# Mutating a minibinder against a VapC family toxin

The target, a type II toxin-antitoxin system VapC family toxin from Actinomycetota: MIGGRVLDSTAVRAIASGESEYAAALLAVATELGITLAVPATALEEAWRWSTPAERPWLELLAQASPVVVIDLDSVAARETGLLASDTGHPQTEPATAQSVAVALQRDWPVVTRYPDAVLLLSSKVRTETIP

The starting 93-residue minibinder: MKKFTKKAFEKLADDLKDDFNIKVKIDPDSSDDDEDDFTVEFYLPDDDSDEALYILRNKNGEPELEPNSDADEDDVKALAADLFIVLRKALKQ

The two are predicted to dock like this:
Amino acid sequence: MIGGRVLDSTAVRAIASGESEYAAALLAVATELGITLAVPATALEEAWRWSTPAERPWLELLAQASPVVVIDLDSVAARETGLLASDTGHPQTEPATAQSVAVALQRDWPVVTRYPDAVLLLSSKVRTETIP
Amino acid sequence: MKKFTKKAFEKLADDLKDDFNIKVKIDPDSSDDDEDDFTVEFYLPDDDSDEALYILRNKNGEPELEPNSDADEDDVKALAADLFIVLRKALKQ
């Protein structure tokens, strides 16, 4: 069962920037094989916040892409995300990292990230796929 | 990554249609030959609707791509990944 992947903000930016062949291939493979790419709303917000003008068309297309599901930060998700960071002793964690880990635990999916150590700090149980 | 230019899209238009089933209209409401200020509209071929699915507006060399809010949302989503992949490859030339 292929399942899905959670994209943290670093993965979203790697896809949008075009600097990673791995990240570009992930979008193509997910589209062809029907793999869900779950993007926490906080990860998308962070990618937009730091985007350059050159990245913005690619972020728009990524957010609209058929395999991409944006996971909202509604009141339930906000509580789960916040409690995850608090209960693990890391309340300073960026919202995008915390929501990515929360979604990954809920879905039993790996987090695609450039910085697996930041993800693993919040949960040793979450699998990661490191962007090279 | 190469800059979005009007001439790049003019060269790409036939390839998008022939290879990827994407119809392109460049500056549909203007005859200005301005490489830094132009508009590109993206369509599915043989669409009975006259609505573009995406509109790229390049102003002062800075591109802005938006889905057309009047277009069918399912068609917008269906085109997005293909357009991403194709444009990324084409602009590396």
């Amino acid at each position: 069962m292929i399942g899905g992947r959670v994209l943290d903000s670093t993965a979203v930016r790697a896809i949008a920037s075009g600097e990673s062949e791995y990240a570009a291939a992930l979008l193509a493979v997910a589209t062809e094989l029907g793999i869900t790419l779950a993007v926490p709303a906080t990860a998308l917000e962070e990618a937009w916040r730091w985007s350059t003008p050159a990245e913005r068309p690619w972020l728009e297309l990524l957010a609209q892409a058929s395999p991409v599901v944006v996971i909202d930060l509604d009141s339930v998700a906000a509580r789960e995300t916040g409690l995850l960071a608090s209960d693990t002793g890391h309340p300073q964690t960026e919202p995008a990292t915390a929501q990515s880990v929360a979604v990954a635990l809920q879905r039993d999916w790996p987090v695609v990230t450039r910085y697996p150590d930041a993800v693993l700090l919040l949960s040793s149980k979450v699998r990661t796929e490191t962007i090279p | 990554m190469k800059k979005f230019t009007k001439k790049a899209f003019e060269k790409l238009a036939d390839d998008l249609k022939d290879d990827f089933n994407i119809k392109v209209k460049i500056d549909p409401d203007s005859s200005d030959d301005d490489e830094d200020d132009f508009t590109v509209e993206f369509y599915l071929p043989d669409d009975d609707s006259d609505e573009a699915l995406y509109i790229l507006r390049n102003k002062n060399g800075e591109p802005e791509l938006e889905p057309n809010s009047d277009a069918d949302e399912d068609d917008v989503k269906a085109l997005a990944a293909d357009l991403f992949i194709v444009l990324r490859k084409a602009l590396k030339q």

The site was largely helical, with target I15, L27, W58 and L61 forming a hydrophobic patch and S66 lying in an adjoining loop. The binder covered it with its second helix and neighboring strands.

Nothing was made or assayed, so all structures and binding effects are predictions. Each design mutated the parent sequence, the best binder up to that point.

## Design 1

K to R at position 77 changed a second-helix residue that grazed target Q64, A65 and S66. Against the parent sequence, the predicted advantage went to the variant. R77 hydrogen-bonded to the target backbone at S66 and V68, probably because guanidinium offers more donors than lysine's amine. It was kept.

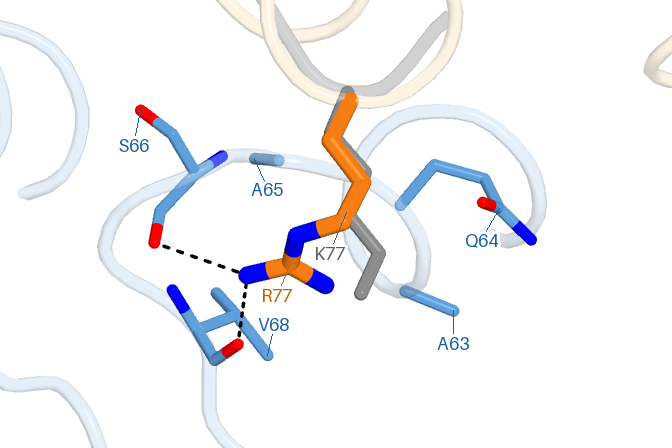
K to R at position 77 near target Q64, S66 and V68, with the old side chain gray, the new one orange and the target blue. In every panel, a dashed line is a polar contact in that particular model; the description keeps to bonds found in a majority of the models.

## Design 2

L to F at position 65 replaced a fourth-strand residue resting on target P57 and L61. It was predicted to be favorable for binding and was carried forward. The ring kept both partners, perhaps covering them more fully. Binder R77 also settled against the target's 64–66 stretch, although a few contacts elsewhere lapsed.

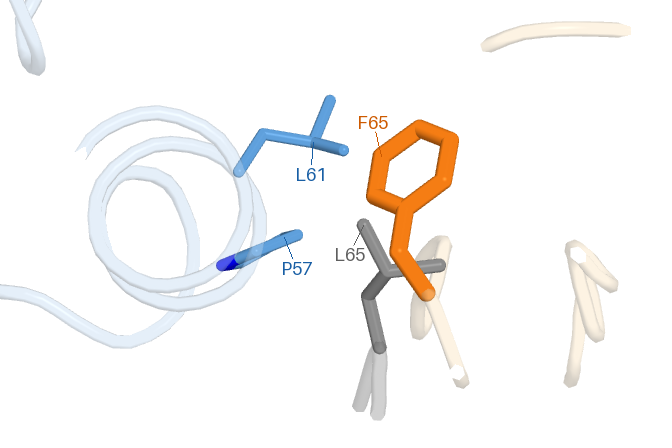
L to F at position 65, with target P57 and L61.

## Design 3

R to Y at position 77 removed the side chain bonded to the target backbone at A65, S66 and V68. Our model suggested that this severely hindered recognition. Tyrosine retained a main-chain bond to S66 and some packing, but lost the side-chain hydrogen bonds, the likely cause.

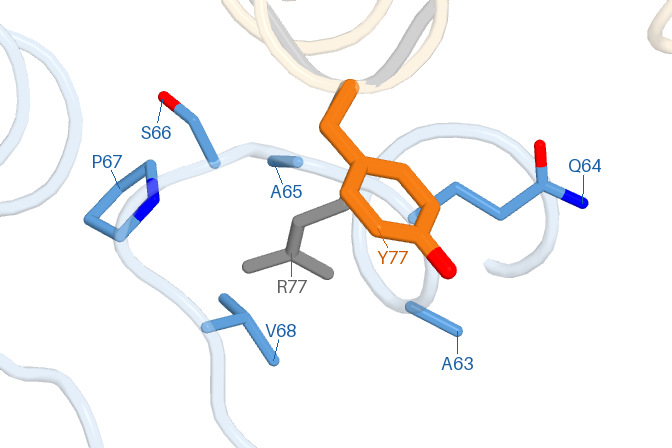
R to Y at position 77, with target residues 63–68.

## Design 4

R to F at position 88 altered a second-helix residue that bonded to the target's A16 backbone and lay against G18 and W58. In predicted binding, variant and parent sequence tied. The ring spread over target residues 18–21, A24 and W58, apparently trading a hydrogen bond for packing. R88 stayed.

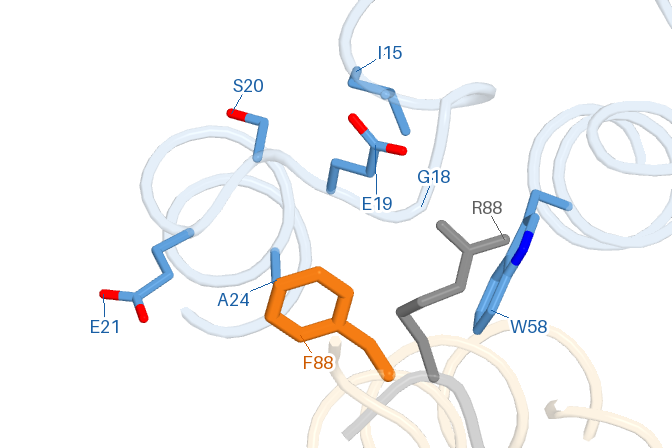
R to F at position 88, with target residues 18–21, A24 and W58.

## Design 5

A to G at position 78 came with L to Y at position 83, both in the second helix, where the originals brushed target S66 and L61, respectively. The pair was computed to be highly unfavorable for binding. No reliable binding mode emerged. Glycine may have loosened the helix, or tyrosine crowded its surroundings.

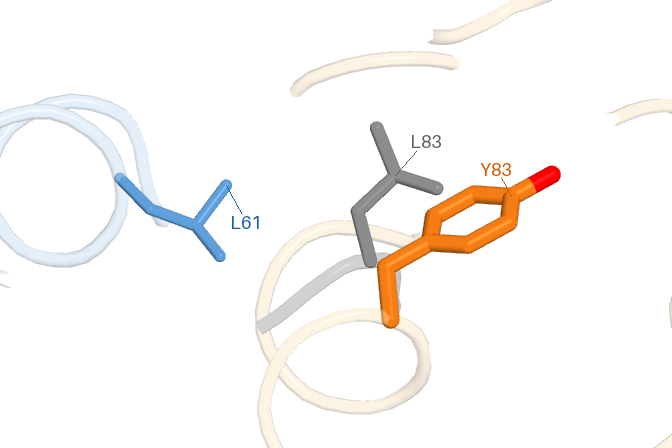
L to Y at position 83, with target L61.

## Design 6

F to A at position 4 accompanied F to I at position 84. F4, in a loop, touched target W58, while F84 reached from the second helix to I15, L27, W58, L61 and L62. Our model suggested that recognition suffered badly. The binder could not be placed with confidence, plausibly because both rings left the hydrophobic patch together.

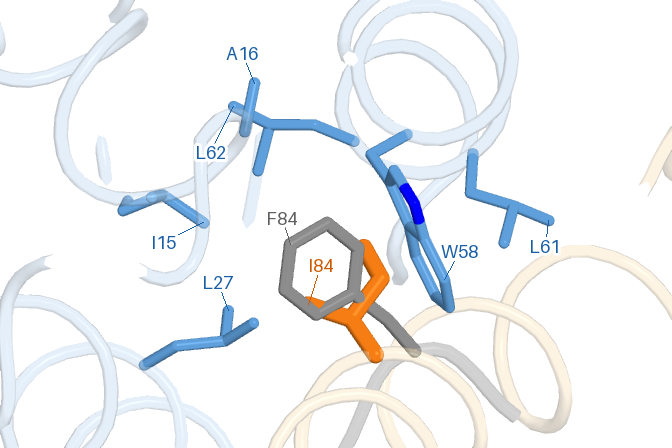
F to I at position 84, with target I15, L27, W58, L61 and L62.

## Design 7

P to I at position 28 changed a loop residue with no consistent target contact, and Y to L at position 54 changed a third-strand residue lying on target L61. The variant had the predicted edge over the parent sequence, and both mutations were kept. I28 remained off the interface, L54 only skimmed L61, and binder P67 picked up target Q64. These contacts do not readily explain the gain.

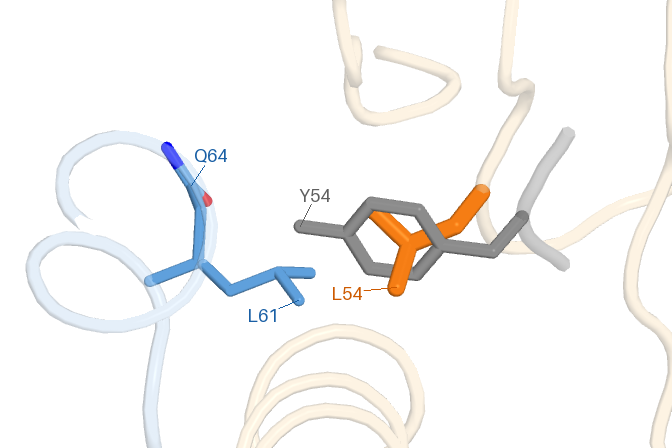
Y to L at position 54, with target L61 and Q64.

## Design 8

A to Q at position 78 lengthened a side chain just within reach of target S66. It was predicted to be neutral for binding and was not adopted. Glutamine made equally little contact, suggesting a peripheral position.

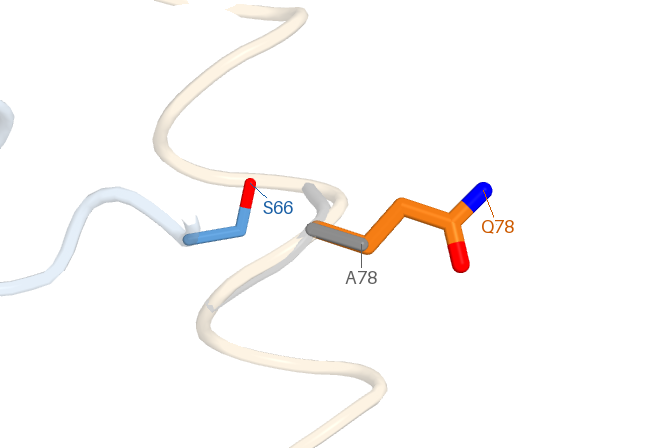
A to Q at position 78, with target S66.

## Design 9

K to D at position 25, in the first strand and without lasting target contact, was paired with L to M at position 87, a second-helix residue against target W58. Our model suggested that the pair hindered recognition. M87 still met W58, D25 gained no partner, and binder E64 approached the like-charged target E60. That approach also occurred harmlessly in design 8, so the cause was unclear.

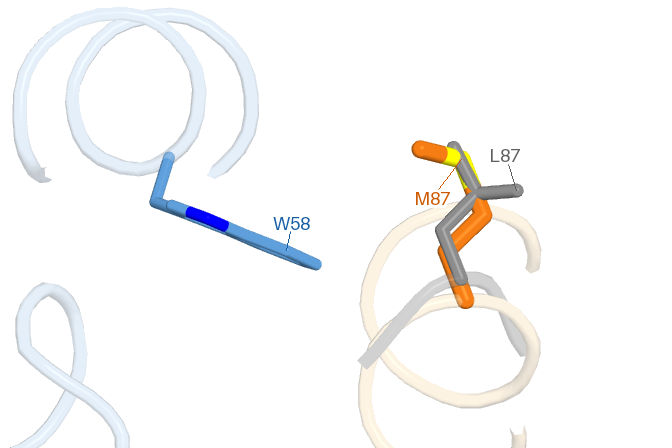
L to M at position 87, with target W58.

## Design 10

F to M at position 84, central to the hydrophobic patch, was combined with L to M at position 87, beside target W58. Predicted binding favored the parent sequence by a wide margin. M84 lost target I15 but held its other partners, and M87 kept W58. A flexible chain may fill the patch less well than a ring, though neither mutation was tested alone.

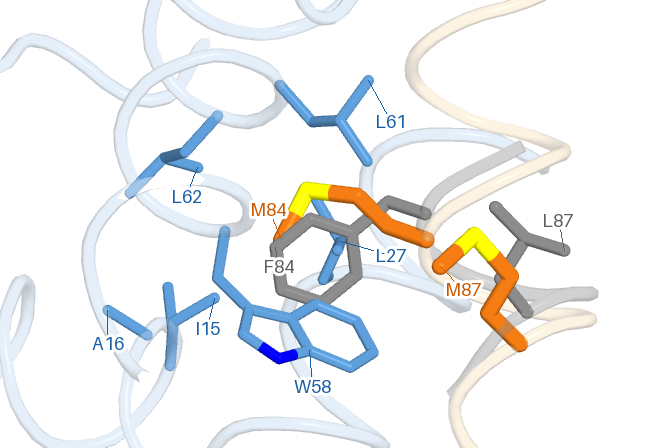
F to M at position 84 and L to M at position 87, with target I15, L27, W58, L61 and L62.

## Design 11

D to S at position 82 and L to I at position 91 changed second-helix residues that grazed target T31 and rested on W58, respectively. Together they were neutral for predicted binding. Neither replacement held a target contact, so the original contacts looked dispensable. The parent sequence stood.

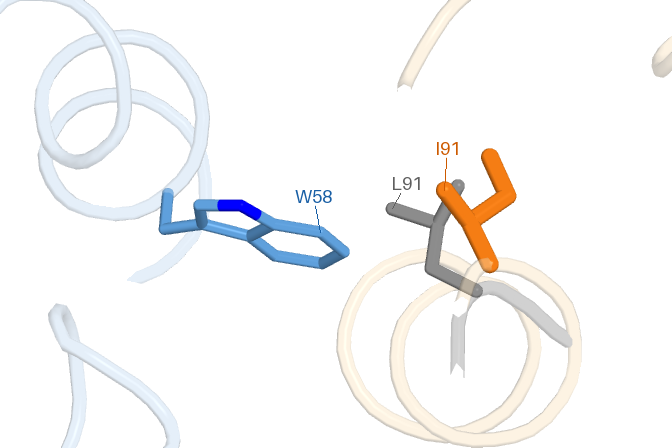
L to I at position 91, with target W58.

## Design 12

P to G at position 67, a fourth-strand residue against target Q64, came with R to N at position 88, where arginine bonded to the target's I15 and A16 backbone and touched W58. Our model suggested poorer recognition. G67 scarcely reached Q64, and N88 kept only W58. Asparagine was probably too short for those hydrogen bonds and lacked phenylalanine's compensating surface.

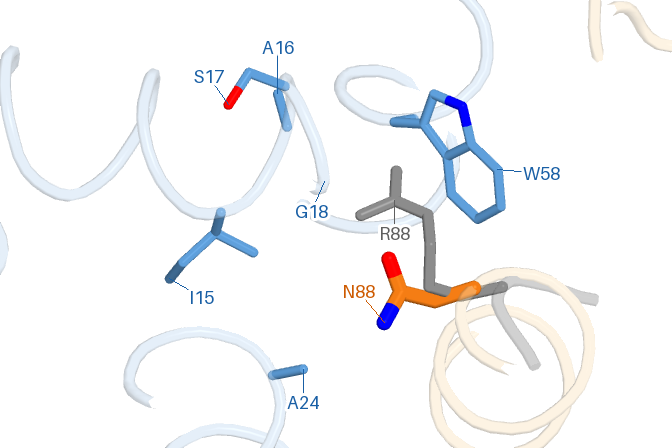
R to N at position 88, with target I15, A16 and W58.

## Design 13

R to N at position 77 shortened the side chain bonded to the target's S66 and V68 backbone, while L to W at position 87 enlarged a neighbor of target W58. The parent sequence held a large predicted advantage. W87 added target L61, but N77 lost the side-chain hydrogen bonds. That echoed design 3, although tryptophan may have contributed.

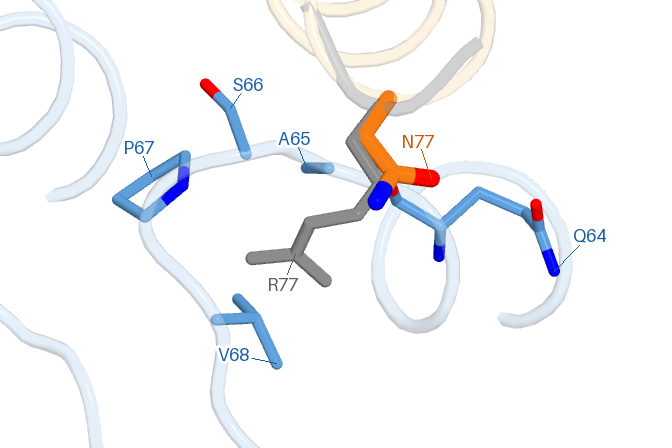
R to N at position 77, with target residues 64–68.

## Design 14

P to A at position 63 and F to T at position 65 changed fourth-strand residues that both lay on target P57; F65 also covered L61 and bonded through its backbone to E60. The combination was predicted to be strongly unfavorable for binding. A63 kept P57, whereas T65 left it, touching E60 and L61 and hydrogen-bonding to Q64. Lost hydrophobic cover seemed likely, though proline may also have shaped the strand.

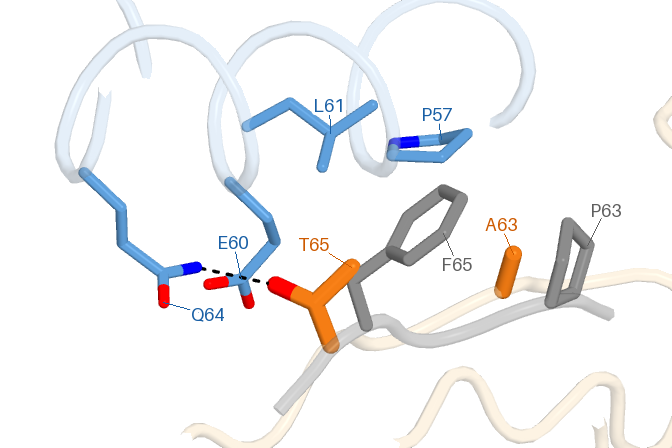
F to T at position 65 and P to A at position 63, with target P57, E60, L61 and Q64.

## Design 15

F to N at position 84 put a small amide in place of the ring spanning the hydrophobic patch. Our model suggested that this greatly impaired recognition. N84 found no stable partner, the binder shifted, and its R88 lost the bond to target A16. This single mutation implicated F84 as an anchor.

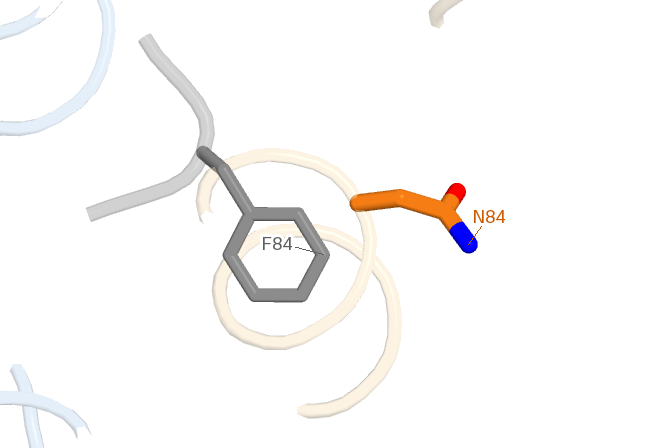
F to N at position 84, with the old binder laid onto the new pose and no target residue near enough to draw.

## Design 16

P to G at position 67, now alone, removed the ring resting on target Q64. Variant and parent sequence were level in predicted binding, and proline stayed. G67 made a backbone hydrogen bond to Q64, perhaps offsetting the lost packing. This pointed to N88 as the likelier liability in design 12.

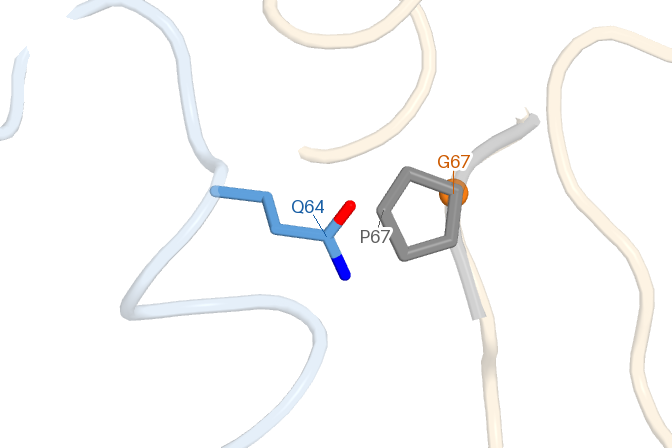
P to G at position 67, with target Q64.

## What the target wants

The best sequence was that of design 7: MKKFTKKAFEKLADDLKDDFNIKVKIDIDSSDDDEDDFTVEFYLPDDDSDEALLILRNKNGEPEFEPNSDADEDDVRALAADLFIVLRKALKQ

With I28, L54, F65 and R77, it was predicted to bind far better than the starting binder, through a confidently modelled interface.

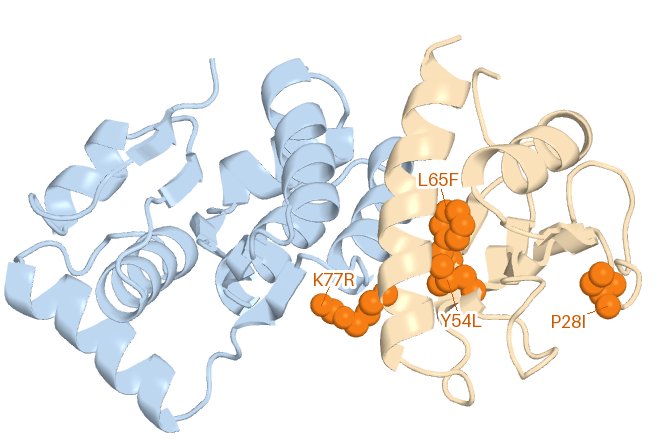
The final complex, with the target pale blue, the binder pale orange and the mutated side chains as orange spheres.

The predictions favored three main binder features: phenylalanine at 84 in the hydrophobic patch, phenylalanine at 65 over target P57 and L61, and arginine at 77 donating hydrogen bonds to the target's S66 and V68 backbone. Binder position 88 appeared to need a large side chain, with arginine's hydrogen bonds and phenylalanine's packing serving about equally.

Binder positions 67, 82 and 91 tolerated the substitutions tried, and 78 accepted glutamine. L87 is best left against target W58, since every design replacing it fared worse, though always alongside another mutation. Above all, the predictions argued against a small polar residue at 84 and against giving up arginine's hydrogen bonds at 77.